# Substitutions in a minibinder against arsenate reductase

The target is arsenate reductase from Bdellovibrionales: MWTIYHNPKCSKSREALALLQSHSSDVHVIEYLKDAPTVDELKDLIRHLQGPASALVRTKEDLYQELQFDLGSEEQIVTNLSQYPQLLERPIVIKSEVSPQHIARIAVVARPVELILPLLQSESSSST

The starting binder is: NRREKRRARRYMERELRRRFGERDFDALMELADRLIANNDNLSGTERSREIFFREVVMYYARQQGREEEYRRILQ

Folding the sequences together gives this model.
């Protein structure tokens, strides 16, 4: 199962969604600008993220240049991203792998979109 | 956290009854209870409980070869 933090107005976000949908019927879409992630959801996202929590922040946004919160602080990241979801980098893609005993989740900031490809290739060979 | 586990289970039970009625209820709840017990990183948000619900339901559907049937119910 896949989850994507999606912005329909972003071309890379549309590319990522199309790639996931061509591979799987089980894609859950979160339009984070309409329904902002909470602090707890962002903390959970960071637990599964490949890369630093700072990769979640769009530092070239004028609002970030004004706020200049500490990218080394997870707490400042989650607090500001929950208040200002336009600062969230997109797309974010999450793969969920369910077994009878466990759910494993892996998240990436799919910039470039090709960062999704290793997650597609890690699925069981029985899916071929 | 026991409270988050109880809330996750309550959400699961409520949404299974609402969306699936008695369809595979015991099997789905057994799977959900096992995953809740073995996974300590359950988020305390309703969106996260919905994601977990969908993860459980679609895994079960895949094991039964009934993915399309279950996907339609979730729409």
């Amino acid at each position: 199962m896949w989850t994507i933090y999606h912005n329909p107005k972003c071309s890379k976000s549309r590319e990522a969604l199309a790639l996931l949908q061509s591979h799987s019927s089980d894609v859950h879409v979160i339009e984070y600008l309409k329904d902002a992630p909470t602090v707890d959801e962002l903390k959970d996202l960071i637990r599964h993220l490949q890369g630093p929590a700072s990769a979640l922040v769009r530092t070239k946004e004028d609002l970030y240049q004004e706020l200049q919160f500490d990218l080394g602080s997870e707490e400042q990241i989650v607090t500001n991203l929950s208040q200002y979801p336009q600062l969230l980098e997109r797309p974010i893609v999450i793969k969920s792998e369910v077994s009878p005993q466990h759910i494993a989740r892996i998240a990436v900031v799919a910039r470039p979109v090709e960062l999704i490809l290793p997650l597609l290739q890690s699925e069981s060979s029985s899916s071929t | 956290n026991r409270r988050e586990k109880r809330r996750a289970r309550r959400y699961m039970e409520r949404e299974l009854r609402r969306r699936f009625g008695e369809r595979d209820f015991d099997a789905l709840m057994e799977l959900a209870d096992r995953l809740i017990a073995n996974n300590d990183n359950l988020s305390g948000t309703e969106r996260s409980r919905e994601i977990f619900f969908r993860e459980v339901v679609m895994y079960y559907a895949r094991q039964q070869g009934r993915e399309e049937e279950y996907r339609r119910i979730l729409q």

However plausible they look, the structures and binding effects here are computed predictions, not measurements.

## Round 1: leucine 35 to histidine, glutamate 67 to asparagine

Do these substitutions reduce the binder's affinity for the target?

Yes, predicted affinity falls, so the starting binder remains the working design. Its Leu35, in helix 2, rests against target Gln101, His102 and Ile103. Histidine reaches more of that strand and its neighboring loop, adding hydrogen bonds to the target backbone, while Asn67 removes a negative charge near target Asp26. These apparent gains leave the result unexplained, though burying a polar ring may cost more than its bonds repay.

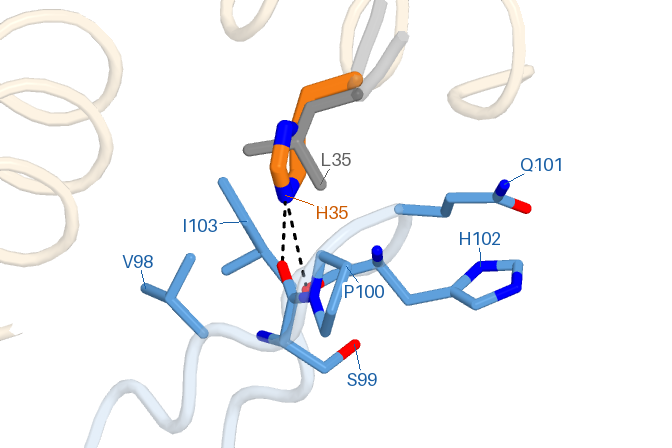
Leucine 35 to histidine beside target Val98 through Ile103, with the old side chain gray, the new one orange and target residues blue. Here and below, any dashes link polar atoms that lie close in one sampled model; a bond that most other predictions lack is treated as absent in the text.

## Round 2: arginine 34 to serine, leucine 35 to arginine

Briefly, what does this pair do to binding?

It sharply impairs predicted binding and is dropped. The binder loses Arg34, which grazes target Pro100, and gains a charge where Leu35 meets target Ile103. That charge may be hard to bury, but the variant has no reliable bound structure to inspect.

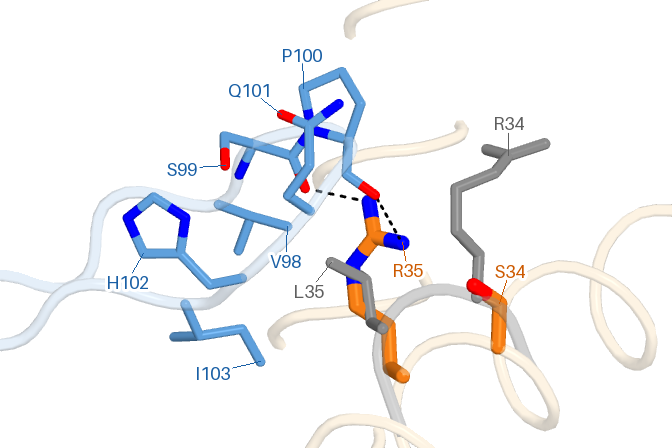
Leucine 35 to arginine and arginine 34 to serine, with target Val98 through Ile103.

## Round 3: asparagine 39 to leucine, glutamate 67 to tyrosine

I only have budget for variants that improve binding. Does this one qualify?

It doesn't; predicted binding is about flat, and the working design stands. Binder Leu39 finds no lasting partner. Tyr67 replaces a likely repulsion from target Asp26 with a hydrogen bond to its backbone, but binder Arg71 loses its salt bridge to Asp26 and its hydrogen bond to target Ser25. Gains and losses may cancel.

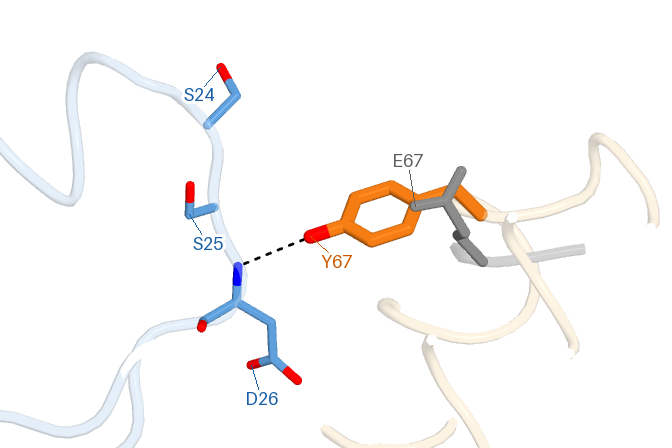
Glutamate 67 to tyrosine, with target Ser24, Ser25 and Asp26.

## Round 4: leucine 42 to asparagine, glutamate 67 to arginine

Does this variant outperform the working design at binding?

No, it is predicted to underperform badly and is set aside. Binder Leu42 has no stable target contact to lose, and arginine at 67 would seem to complement target Asp26. Yet no convincing complex emerges, which the earlier contacts cannot explain.

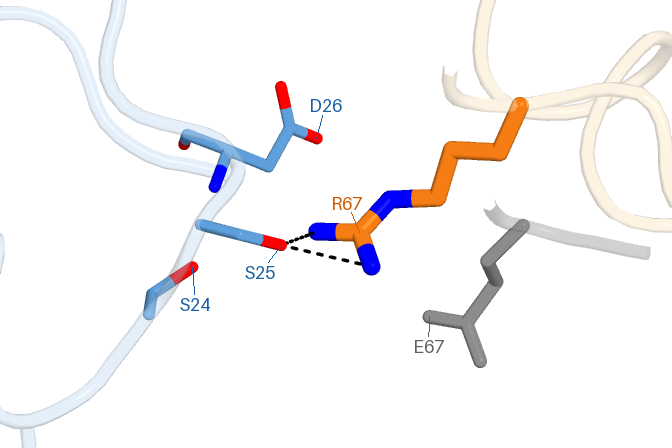
Glutamate 67 to arginine, with target Ser24, Ser25 and Asp26.

## Round 5: asparagine 39 to glutamate, asparagine 41 to tyrosine

Do these loop substitutions hurt binding?

No, they are predicted to help, and both enter the working design. The old asparagines only brush target Ile103 and Asp44, respectively; Glu39 holds no steady contact, and Tyr41 just reaches target Arg105. Elsewhere, binder Leu31 now meets target Pro100 and binder Ser43 hydrogen-bonds to target Asp44, although binder Arg47 and Arg71 lose some contact. The benefit may be indirect, through a resettled loop.

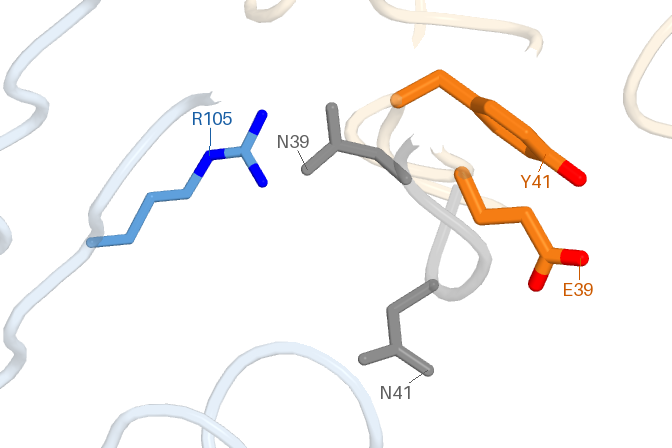
Asparagine 41 to tyrosine and asparagine 39 to glutamate, with target Arg105 and the old binder overlaid on the new pose.

## Round 6: aspartate 40 to isoleucine, glutamate 55 to tyrosine

Could you tell me whether this pair damages the interface?

Yes, binding is expected to suffer greatly, so neither is kept. In the working design, Asp40 hydrogen-bonds to target His102 and the Ile103 backbone. Binder Glu55, in helix 3, hydrogen-bonds to target Ser96 and forms a salt bridge with target Arg105. Removing both carboxylates probably dismantles this polar network.

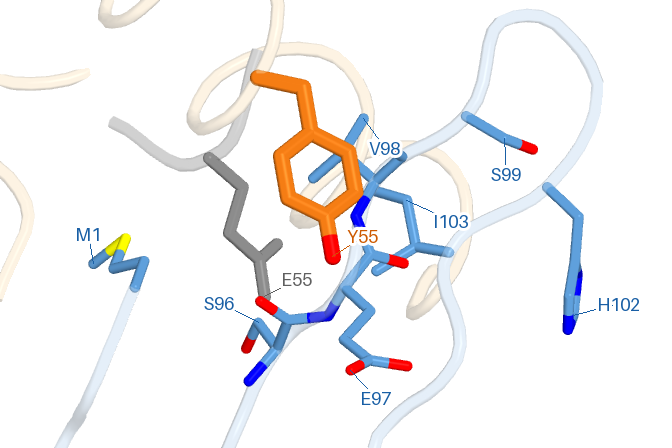
Glutamate 55 to tyrosine, overlaid on the earlier pose, with target Met1, Ser96, His102 and Ile103.

## Round 7: arginine 34 to isoleucine, isoleucine 51 to alanine

Do these changes reduce affinity?

Yes, computed affinity drops steeply, and both are discarded. In the working design, Arg34 hydrogen-bonds to the backbone of target Pro100, and Ile51 lies against target His28. Isoleucine's side chain cannot donate that bond, and alanine may be too short to reach the ring. Either loss could be responsible.

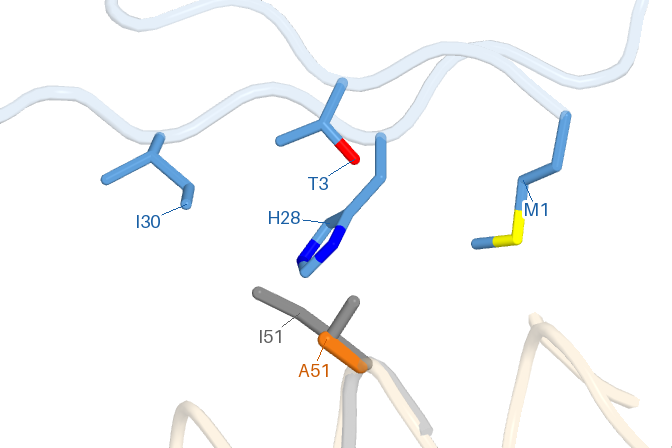
Isoleucine 51 to alanine, with target Met1, Thr3, His28 and Ile30.

## Round 8: leucine 35 to phenylalanine, arginine 62 to asparagine

In short, how does binding respond?

Hardly at all in the prediction, so the working design stays. Binder Phe35 spreads across target Val98 through Ile103, but binder Leu31 and Ile51 lose their packing. Position 62 has no stable contact on either side of this comparison. A larger nonpolar residue seems tolerated at 35, without an evident net gain.

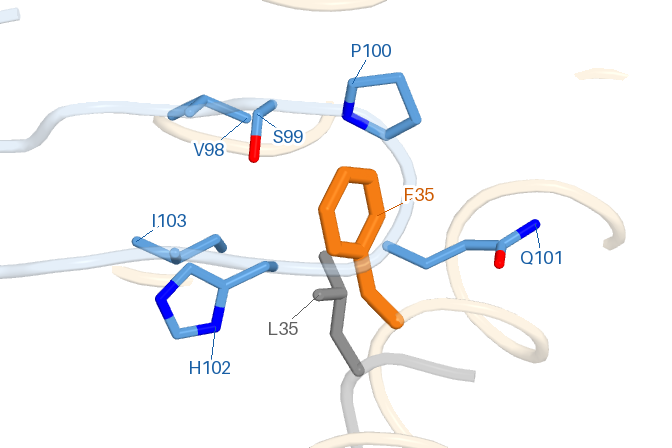
Leucine 35 to phenylalanine, with target Val98 through Ile103.

## Round 9: leucine 42 to alanine, serine 43 to tyrosine

If I can only afford improvements in binding, does this pair qualify?

It doesn't; predicted binding goes down, and the pair is left behind. Binder Leu42 now leans on target Arg105, whereas the shorter alanine touches target Asp40. Tyr43 gives up serine's hydrogen bonds to target Asp44 and finds no replacement. New contacts from binder Glu39 and Tyr41 apparently fail to compensate.

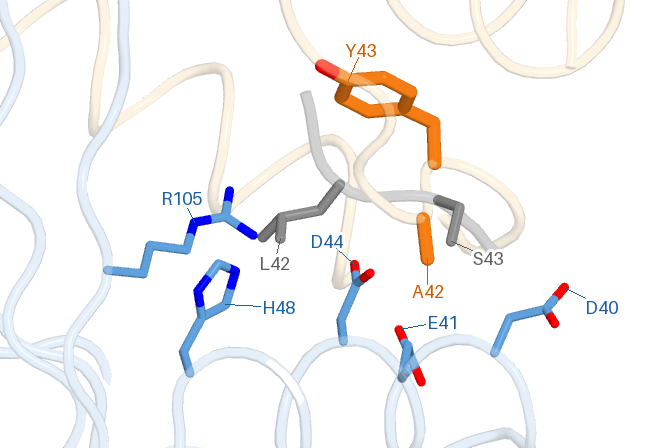
Leucine 42 to alanine and serine 43 to tyrosine, with target Asp40, Asp44 and Arg105.

## Round 10: arginine 47 to valine, isoleucine 51 to phenylalanine

Does this variant bind better than the working design?

No, it is predicted to do far worse and is dropped. Binder Arg47 forms salt bridges with target Asp35 and Glu41 and hydrogen-bonds to the backbone of target Asp35 and Ala36. Valine's small, uncharged side chain can do none of this. Phenylalanine may also crowd target His28, so the blame cannot be divided.

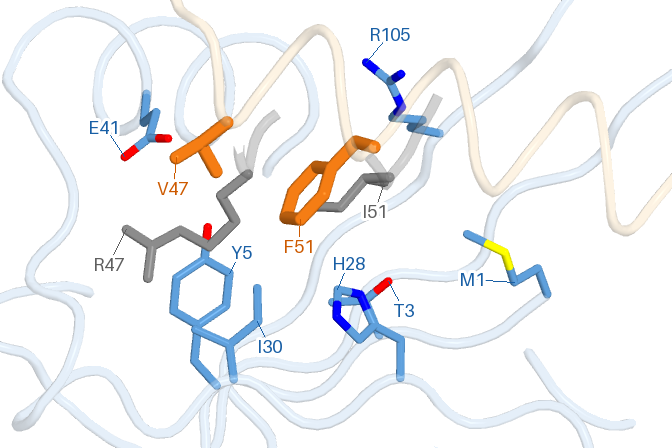
Arginine 47 to valine and isoleucine 51 to phenylalanine, with target His28, Ile30 and Glu41.

## Round 11: tyrosine 41 to aspartate, serine 43 to lysine

Does this combination hurt binding?

Yes, it severely hurts modelled binding and is not adopted. Binder Asp41 might seem suited to target Arg105, and binder Lys43 to target Asp44, but no dependable bound arrangement appears. Losing serine's hydrogen bonding or disturbing the loop may outweigh any charge attraction.

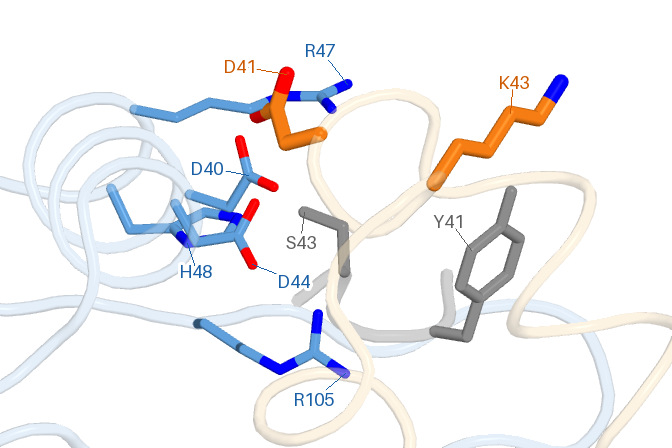
Tyrosine 41 to aspartate and serine 43 to lysine, overlaid on the earlier pose, with target Asp40, Asp44 and Arg105.

## Round 12: arginine 34 to leucine, isoleucine 51 to valine

Can you say whether these substitutions damage the interface?

Yes, predicted binding suffers heavily, so the working design is unchanged. Leucine cannot reproduce binder Arg34's hydrogen bond to target Pro100, and valine shortens the side chain facing target His28. As in round 7, both positions change together, so valine alone is not shown to be harmful.

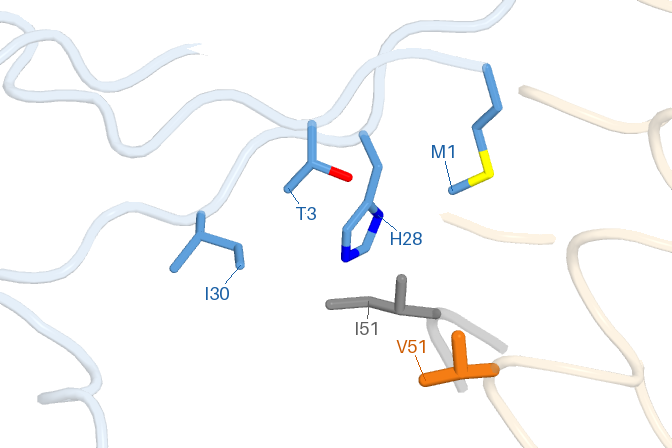
Isoleucine 51 to valine, overlaid on the earlier pose, with target Met1, Thr3, His28 and Ile30.

## Round 13: leucine 35 to aspartate, tyrosine 59 to tryptophan

Does this pair lower affinity for the target?

Yes, predicted affinity is much lower, and neither is retained. Aspartate puts a charge where binder Leu35 meets target Ile103, plausibly paying the same burial penalty as arginine in round 2. Tryptophan may also be too bulky where binder Tyr59 fits against target Val98, Ser99 and Pro100.

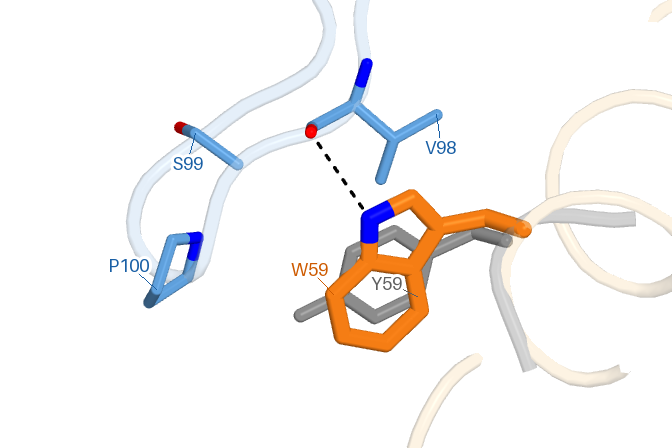
Tyrosine 59 to tryptophan, with target Val98, Ser99 and Pro100.

## Round 14: glutamate 13 to arginine, serine 43 to valine

Briefly, what happens to binding?

It is predicted to improve, and both substitutions join the working design. Binder Val43 trades serine's hydrogen bonds for packing against target Asp40, Glu41 and Asp44. Even acidic residues offer carbon surfaces, which compact valine may fit better than the longer tyrosine or lysine tried earlier. Binder position 13, in helix 1, has no lasting target contact before or after, though an indirect contribution remains possible.

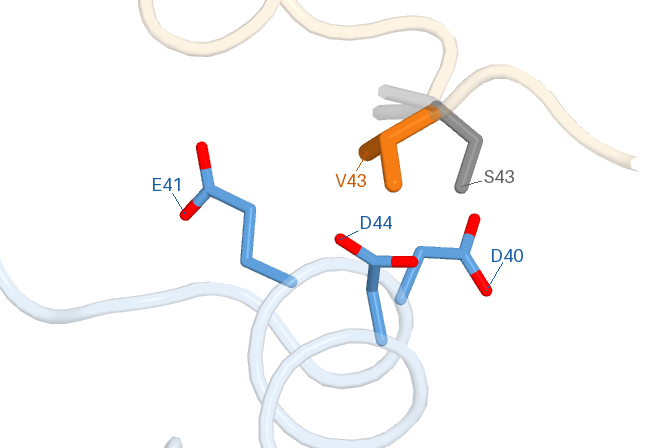
Serine 43 to valine, with target Asp40, Glu41 and Asp44.

## Round 15: arginine 49 to tyrosine, arginine 54 to leucine

My budget covers only better binders. Does this variant qualify?

It doesn't; computed binding falls a long way, and the variant is rejected. Binder Arg49 has no regular target partner, while Arg54 lies against target Met1. Leucine might seem a good neighbor for methionine, but it lacks arginine's reach and charge.

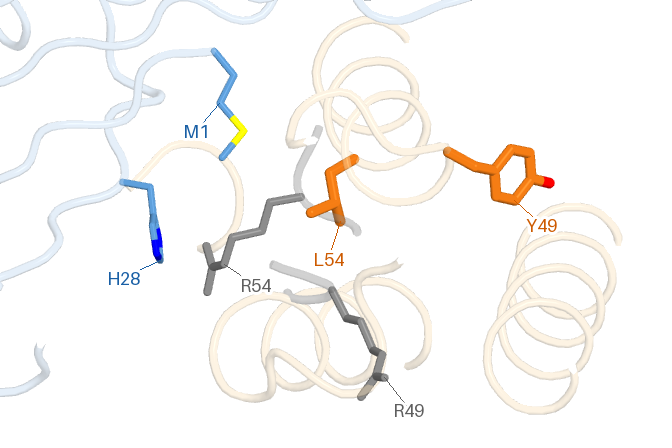
Arginine 49 to tyrosine and arginine 54 to leucine, overlaid on the earlier pose, with target Met1 and His28.

## Round 16: alanine 27 to glycine, arginine 54 to leucine

Does this combination outperform the working design?

No, its predicted binding is far weaker, and it is not kept. Binder Ala27 makes no steady target contact, though flexible glycine could loosen helix 2. Leucine at 54, facing target Met1, is shared with round 15, making it the likelier cause, although it is never tested alone.

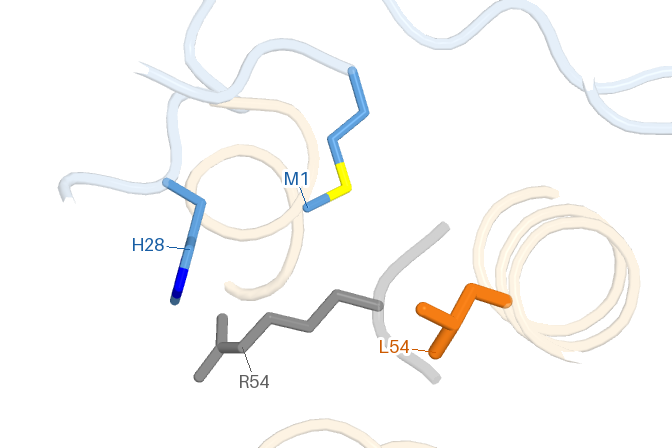
Arginine 54 to leucine, overlaid on the earlier pose, with target Met1 and His28.

## The final design

The best design comes from round 14 and is predicted to bind far better than the start. It carries glutamate 13 to arginine, asparagine 39 to glutamate, asparagine 41 to tyrosine and serine 43 to valine.

Its sequence is: NRREKRRARRYMRRELRRRFGERDFDALMELADRLIANEDYLVGTERSREIFFREVVMYYARQQGREEEYRRILQ

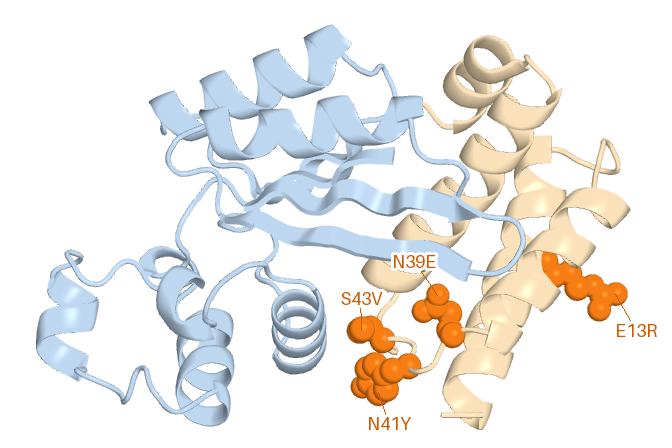
The final complex, with the target pale blue, the binder pale orange and side chains that differ from the start as orange spheres.

## What does this target want from a binder?

The predictions favor tuning the binder's loop while preserving the contacts of helices 2 and 3, though paired substitutions leave each position's role an inference. In the final loop, acidic Glu39 pairs with target Arg105, aromatic Tyr41 rests on target Arg47, and compact Val43 fits the target's acidic helix.

On the binder's helices, they favor Arg47 for target Asp35 and Glu41, Glu55 for target Ser96 and Arg105, and Arg34 as a hydrogen-bond donor to target Pro100. Packing comes from a nonpolar residue at 35 and from Tyr59 along target Val98 through Ile103, with binder Ile51 on target His28 and the long Arg54 on target Met1.

They disfavor charge at binder position 35, long side chains at 43, and stripping the interface of its charged anchors. Neither extra contacts nor a promising charge pair is enough to ensure stronger predicted binding.